Researcher: The starting design is a 68-residue minibinder against a response regulatory domain-containing protein from the Parcubacteria group.

Target: MAYQILLCEDEEFVARSYKRKLELEGFIVHHAHNGQEAIDMIFGSEKFDLVLMDLMMPLKTGFEVLTEVVDSDNESVKKVPIIVASNLGQIADIEEAKKLGAVDFVVKSNISLKELVLKIRQYLPQ

Starting design: RVLREIKFGELDDVKFLSPNIVEIIFTYEGKEYTSIFDKNGNRLYSELDTARLVHDEDGDIAIEIVEQ

Structure prediction before any mutation:
């Protein structure tokens, strides 16, 4: 069975390239175009094996999405690993994301798509 | 009719330096090259001057090699 990845990214150029690379690597990719869509999908009926979350999104930021997850009573949702992928690499953003339950943080300008796939696989069952 | 042969680099890796700027590593004729394009296809830097950023029939990015 292929792993299910939720990609939360509002920049279509970036999102398409990320989605394509992940699909070539054998993942099934679902795309949330903003923070509200991300929340709706995370708490919806589809179960994901990993979430790749941007911080700067319309309607709700990635921080707001992380906050809703960590504050939730839904234990199965809270167990899904969330990797934050952001254009911002400030220490405060990294610390806040991890405080809110993100398992990892990557800066998009510092990580290639090949490196991102390796990072994602670290958090998936072998 | 004259059919133009379209040649492509093999896409090896991609990095988004910003939401609008992509660094692409590709192989062509056994050699590895790095090029940087904006999202509109403008070439900002390229180790192979004949390389162009295009979108394939599925809409995915690719590197087309424009020969003489």
């Amino acid at each position: 069975m292929a792993y299910q990845i939720l990609l939360c990214e509002d920049e279509e150029f970036v999102a398409r390239s990320y989605k394509r690379k992940l699909e070539l690597e054998g993942f099934i990719v679902h795309h949330a175009h903003n923070g509200q869509e991300a929340i709706d999908m995370i708490f919806g009926s589809e179960k994901f094996d990993l979430v790749l979350m941007d911080l700067m999104m319309p309607l709700k930021t990635g921080f707001e999405v992380l906050t809703e997850v960590v504050d939730s009573d839904n234990e199965s949702v809270k167990k899904v690993p969330i990797i934050v992928a952001s254009n911002l690499g400030q220490i405060a953003d990294i610390e806040e994301a991890k405080k809110l339950g993100a398992v990892d943080f990557v800066v998009k300008s510092n990580i290639s798509l090949k490196e991102l796939v390796l990072k994602i696989r670290q958090y998936l069952p072998q | 009719r004259v059919l133009r042969e379209i040649k492509f680099g093999e896409l090896d890796d991609v990095k988004f330096l910003s939401p609008n700027i992509v660094e692409i590593i590709f192989t062509y004729e056994g050699k590895e090259y790095t090029s940087i394009f904006d999202k509109n296809g403008n070439r900002l830097y390229s180790e192979l001057d004949t390389a162009r950023l295009v979108h394939d029939e599925d809409g995915d990015i690719a590197i087309e090699i424009v020969e003489q």

How does it sit?

Modeller: The binder's second strand lies along target S109 to K114, with binder V14 hydrogen-bonded backbone to backbone with target L113. Binder F16 rests against target F13, V14, S17 and Y18, while binder D60 forms salt bridges with target R16 and R20. All structures and outcomes here are computed, not measured.

Researcher: F16K: keep or toss, binding-wise?

Modeller: Toss; predicted binding worsens greatly. The phenylalanine sat on a largely hydrophobic patch, and with lysine there is no reliable pose. Burying a charge there is probably costly.

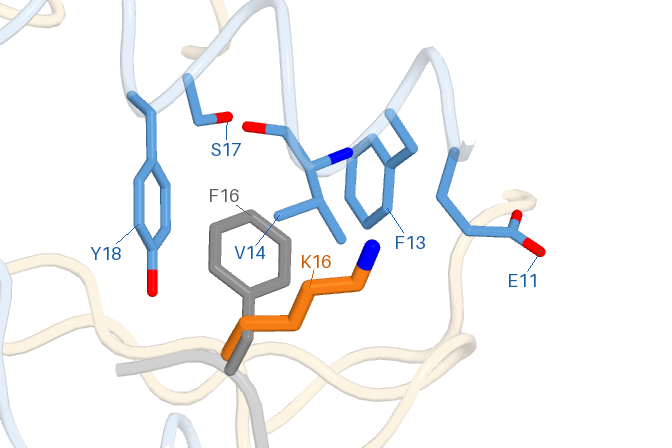
F16K laid onto the earlier pose near target F13, V14, S17 and Y18, with the old side chain gray, the new orange and target residues blue. Here and below, any dashes link polar atoms that lie close in one sampled model; some don't hold up in repeat predictions, and the text doesn't count them.

Researcher: Any binding benefit from D12Q?

Modeller: No predicted benefit, no harm. Both residues hydrogen-bond to target K114 through their backbone, so the side chain's charge seems dispensable.

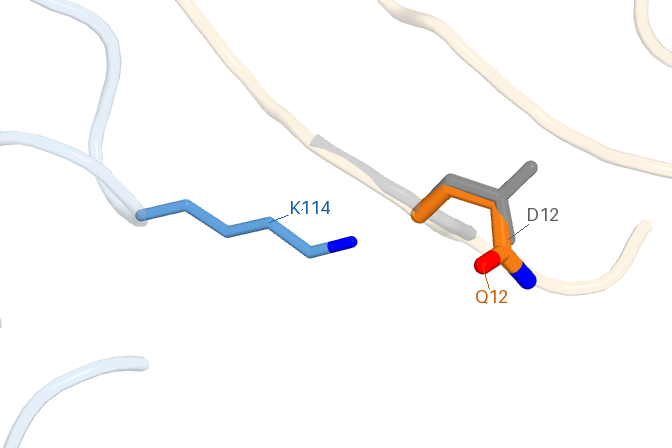
D12Q beside target K114.

Researcher: Is the D58M candidate an improvement over the running best?

Modeller: No, it's predicted to be on par. This loop residue also uses its backbone, bonding to target R16, and methionine preserves that.

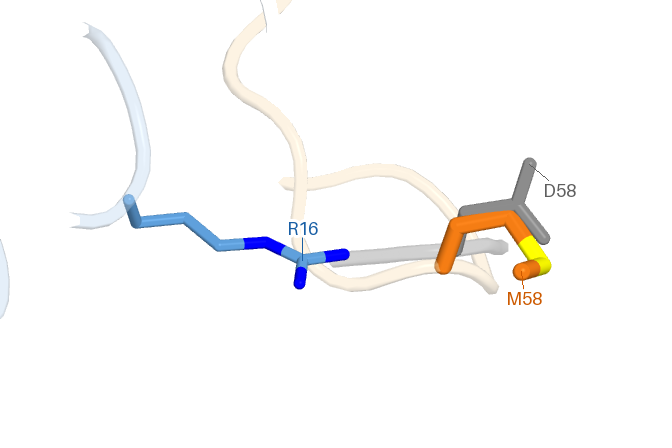
D58M beside target R16.

Researcher: What happens to binding if we go with G59R?

Modeller: It's predicted to weaken. Glycine's backbone bonded to target R16, whereas arginine makes no lasting contact. A long, positive side chain may fit poorly beside another arginine.

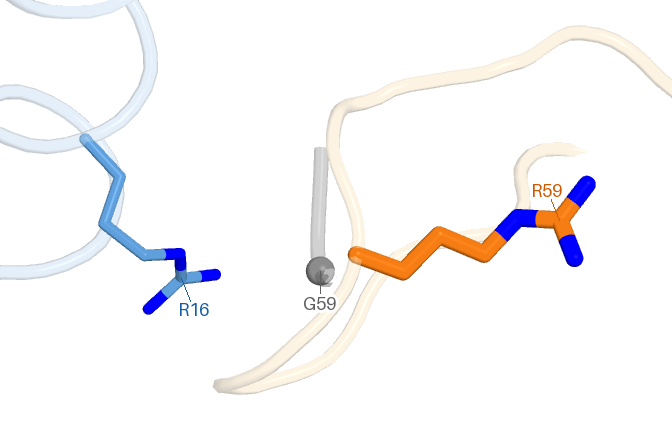
G59R beside target R16.

Researcher: Tighter or looser binding after D60M?

Modeller: Looser, in the prediction. Methionine still lies against target R20 but cannot make aspartate's salt bridges to R16 and R20. Those arginines appear to want a negative partner.

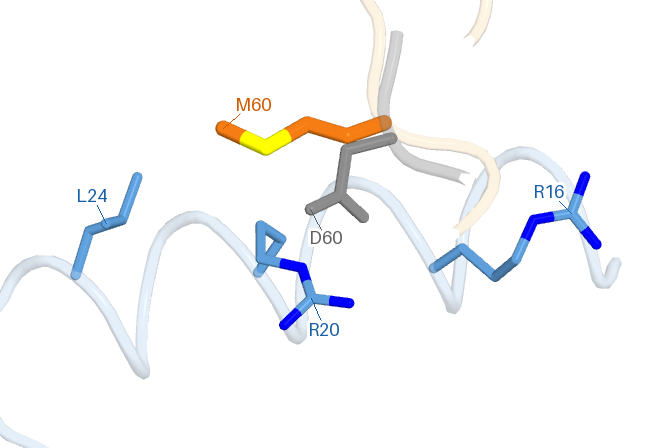
D60M with target R16, R20 and L24.

Researcher: Does K15I with E32Q give better affinity than the running best has?

Modeller: No, much poorer predicted affinity. Lysine lay along target S109, N110, I111 and S112; the shorter, branched isoleucine loses N110. Binder residue 32 has no stable target contact either way. That points toward K15I, but the pair isn't separated.

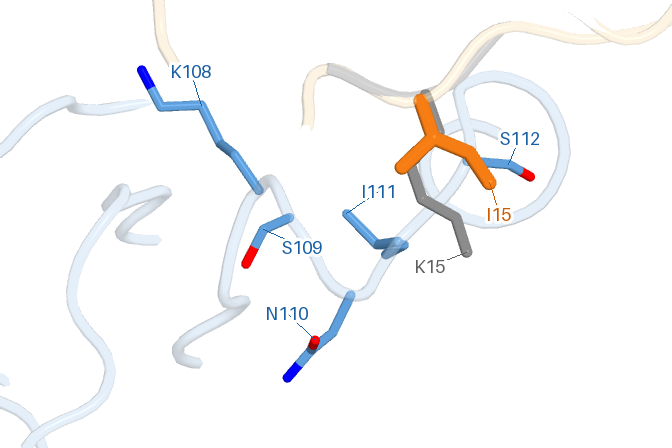
K15I with target K108 to S112.

Researcher: Keep or toss I61V?

Modeller: Toss; modelled binding worsens. Both side chains touch target F13, so the contacts don't explain it. Valine, one carbon smaller, may cover the ring less well.

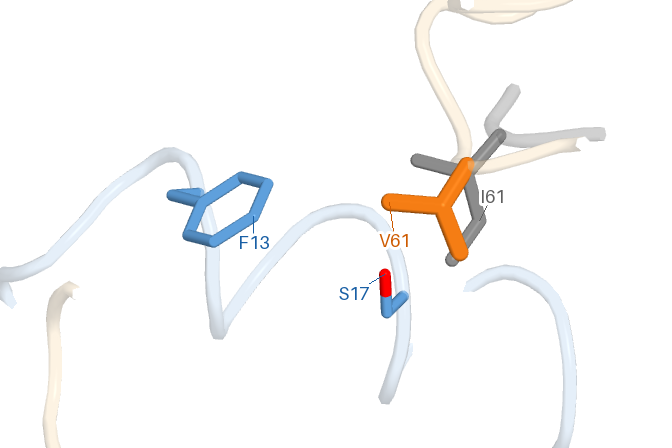
I61V with target F13 and S17.

Researcher: Does D12E bring any benefit?

Modeller: Neither benefit nor harm is predicted. The backbone bond to target K114 survives the longer side chain, as it did with glutamine.

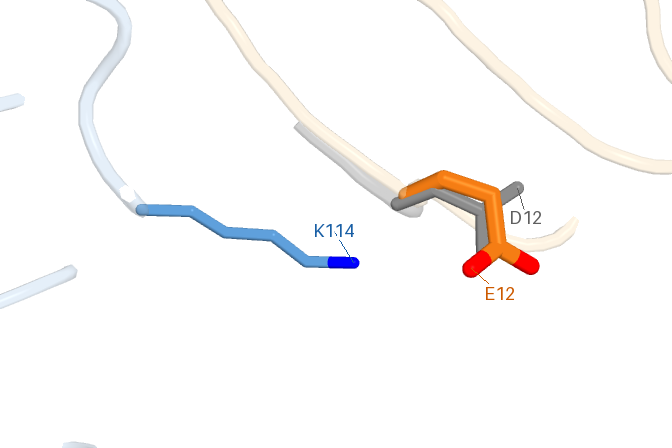
D12E beside target K114.

Researcher: Is F16R an improvement over the running best?

Modeller: No, it's a predicted step backward. Arginine still touches target F13 and Y18 and hydrogen-bonds to S17, but loses target V14. Binder F8 gains target S17, R20 and K21, while binder P19 loses target N87 and binder V22 loses target F13. As with lysine, a charged chain seems a poor substitute for the ring.

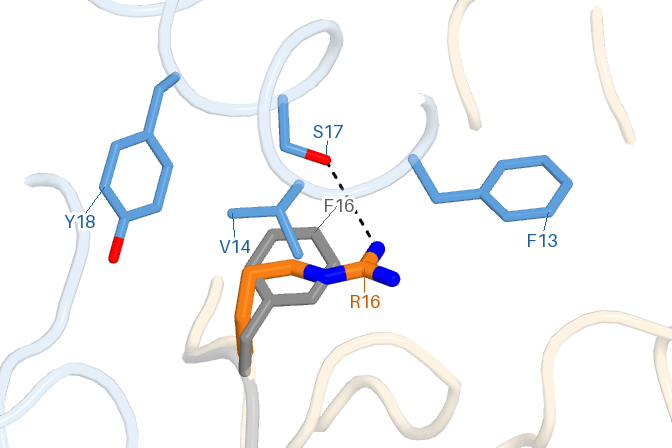
F16R with target F13, V14, S17 and Y18.

Researcher: What happens with G59W?

Modeller: Predicted binding gets weaker. Tryptophan leans on target F13 and R16, but glycine's backbone bond to R16 disappears. With two large residues faring poorly here, bulk may be the problem.

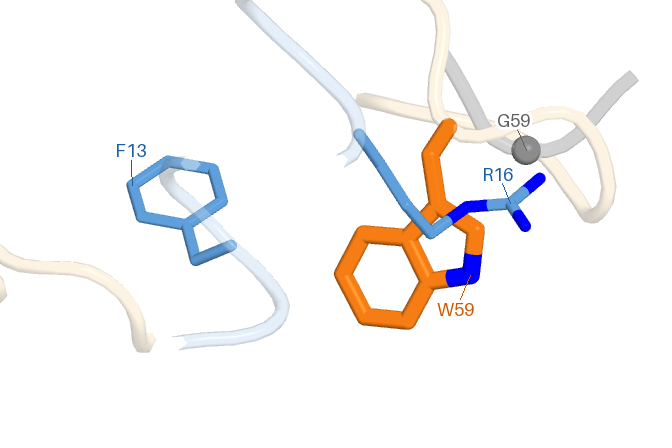
G59W with target F13 and R16.

Researcher: Tighter or looser after D13W?

Modeller: Tighter, as modelled, so this becomes the running best. Aspartate hydrogen-bonded to target S112 and the backbone of L113 and K114. Tryptophan trades those bonds for packing against S112 and E115. Binder F8 also settles onto target S17, R20 and K21, so the gain may partly arise away from the mutation.

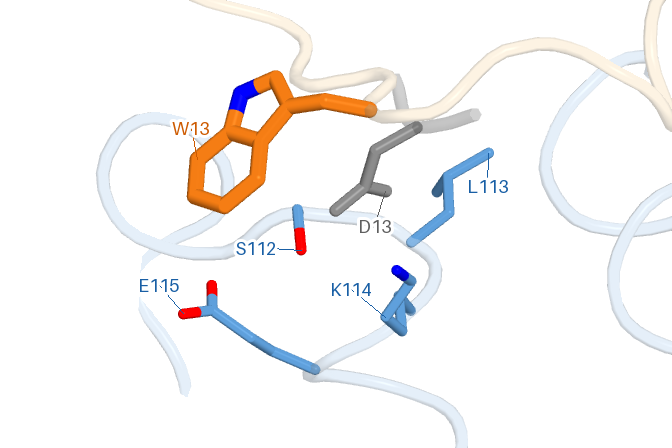
D13W with target S112, L113, K114 and E115.

Researcher: Does adding G9E and V14I give better affinity?

Modeller: Yes, better predicted affinity, and both carry forward. Glycine only grazed target L24; glutamate rests against it and forms a salt bridge with target R20. Isoleucine keeps valine's backbone bond and packing with target L113, though binder F8 loses that leucine. The salt bridge is a plausible cause, but the mutations came together.

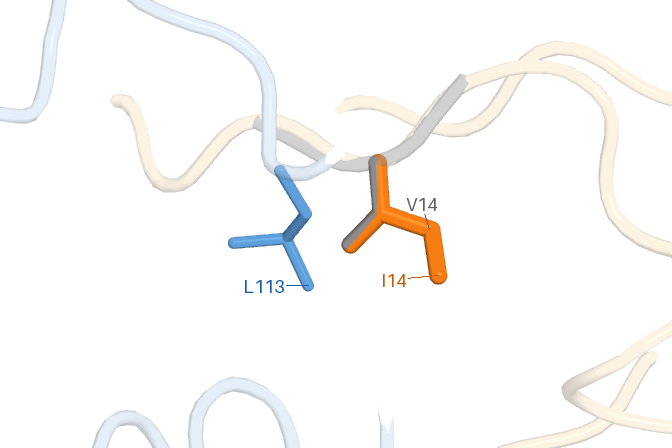
V14I beside target L113.

Researcher: W13D, restoring the aspartate: keep or toss?

Modeller: Keep; predicted binding improves, giving a new running best. Tryptophan's packing gives way to the original hydrogen bonds with target S112, L113 and K114, and binder D12 regains its backbone bond to K114. The preference has reversed, so it apparently depends on context. Perhaps, with E9 and I14 present, tryptophan no longer offers enough to offset those bonds.

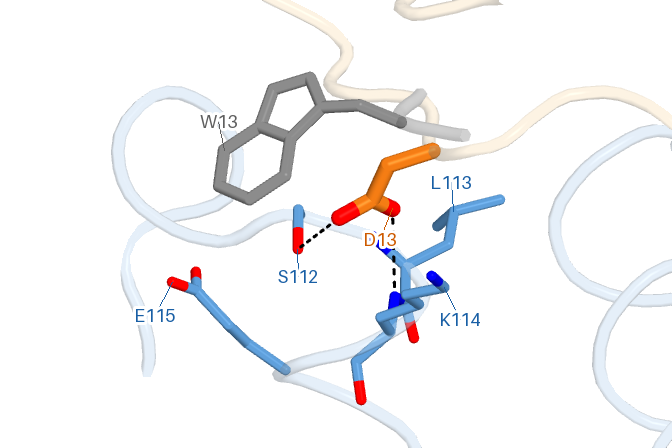
W13D with target S112, L113, K114 and E115.

Researcher: Any benefit from I14V with P19A?

Modeller: No benefit and no harm in the prediction, so the running best stands. Valine holds target L113 as isoleucine did, and binder F8 regains it. Alanine keeps proline's contact with target E11 but not N87, and binder K39 loses a salt bridge to E11. These changes are either minor or cancel out.

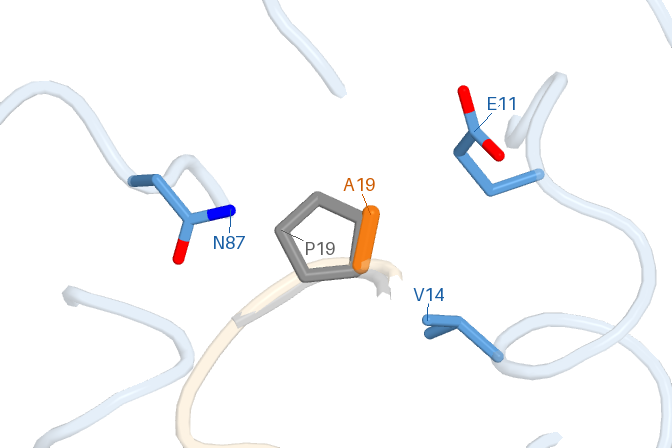
P19A with target E11, V14 and N87.

Researcher: Is I14Y with D58E an improvement?

Modeller: No, a computed step backward. Tyrosine retains target L113 and reaches K21, while glutamate keeps the backbone bond to target R16. Binder F16 gains target L113 and binder I61 gains target F13, but binder K39 loses its bridge to target E11. Since position 58 tolerated methionine, tyrosine's bulk is the likelier, though unproven, cause.

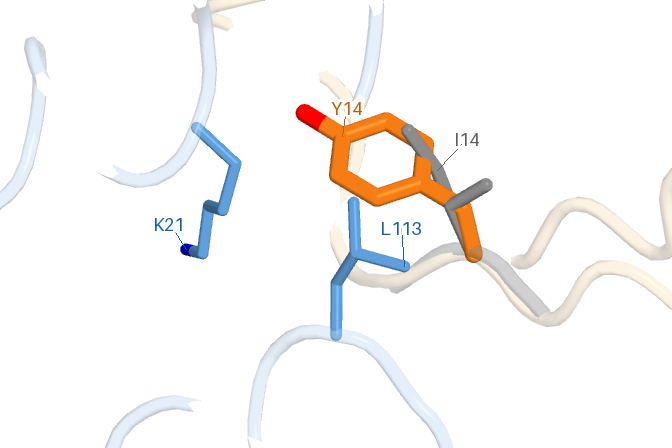
I14Y with target K21 and L113.

Researcher: What happens if we go with I21H and G59D?

Modeller: Nothing really; predicted binding is roughly unchanged. Binder residue 21 only brushes target F13 in either form. Aspartate at 59 gives up glycine's backbone bond and just skims target R16.

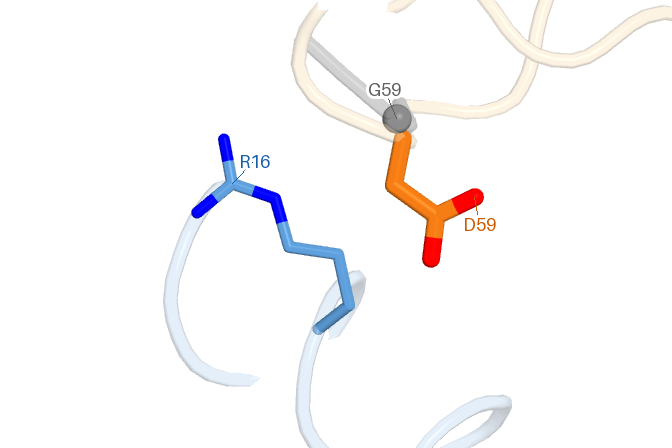
G59D beside target R16.

Researcher: Tighter or looser after E9V?

Modeller: Much looser, by prediction. Valine loses both the salt bridge to target R20 and the packing on L24. Binder F8 also comes off target S17, R20 and K21, although binder I61 gains target F13. The glutamate seems to anchor this loop.

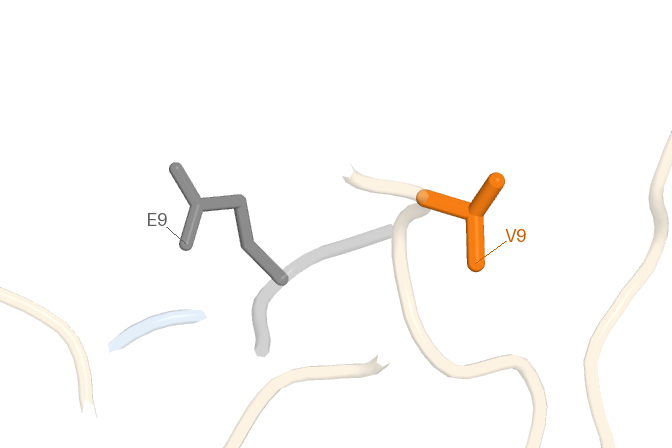
E9V, with the previous binder laid onto the new pose.

Researcher: Does G59D alone give better affinity?

Modeller: No, about equal predicted affinity. Again the backbone bond to target R16 gives way to a glancing contact, so losing that bond needn't hurt. Aspartate may get by where arginine and tryptophan didn't because it is small and complements R16's charge.

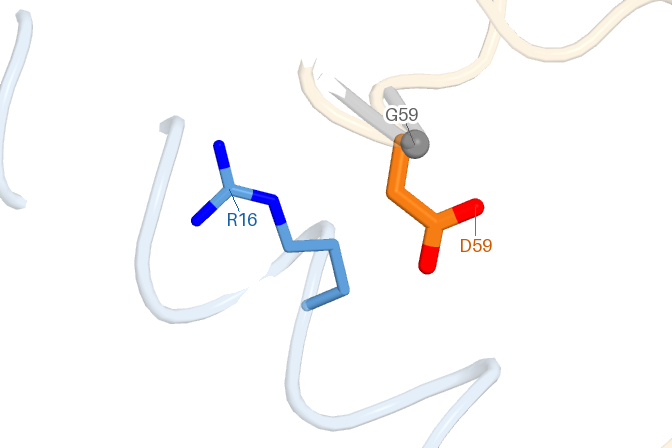
G59D beside target R16.

Researcher: I14F: keep or toss?

Modeller: Toss; predicted binding worsens. Phenylalanine keeps isoleucine's hold on target L113 and adds S17, and binder I61 gains target F13. No lost contact explains the drop, but the tyrosine candidate fared similarly, suggesting that a ring crowds this spot.

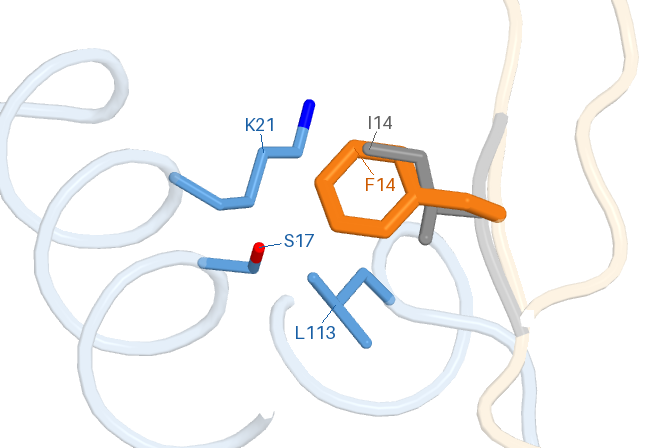
I14F with target S17, K21 and L113.

Researcher: Which design is best overall?

Modeller: The one reached after W13D, which differs from the start only by G9E and V14I. It is predicted to bind far better than the start, with a confidently modelled interface.

Final design: RVLREIKFEELDDIKFLSPNIVEIIFTYEGKEYTSIFDKNGNRLYSELDTARLVHDEDGDIAIEIVEQ

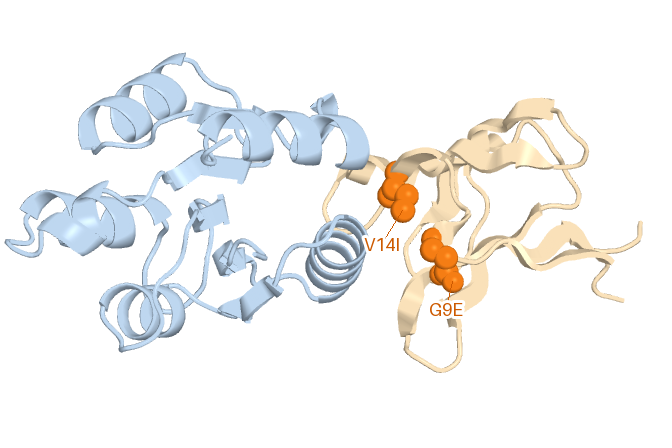
The final complex, with the target pale blue, the binder pale orange and the side chains that differ from the start as orange spheres.

Researcher: So what does this target want from a binder?

Modeller: The predictions favor phenylalanine at binder position 16, on the patch around target F13 and Y18, and acidic residues at 9 and 60, facing target R20 and, for 60, R16 too. Beside them, binder F8 lies across target S17, R20, K21 and L24.

Along the binder's second strand, they favor isoleucine or valine at 14 against target L113. Aspartate at 13, bonding to target S112 through K114, is preferred once E9 and I14 are present. Lysine at 15 looks worth keeping, though it was only changed in a pair, and isoleucine beats valine at 61. Binder positions 12 and 58 bond through their backbone and appear tolerant.

The predictions argue against positive charge at binder position 16, aromatic rings at 14, large side chains at 59, and hydrophobic replacements for the acids at 9 and 60.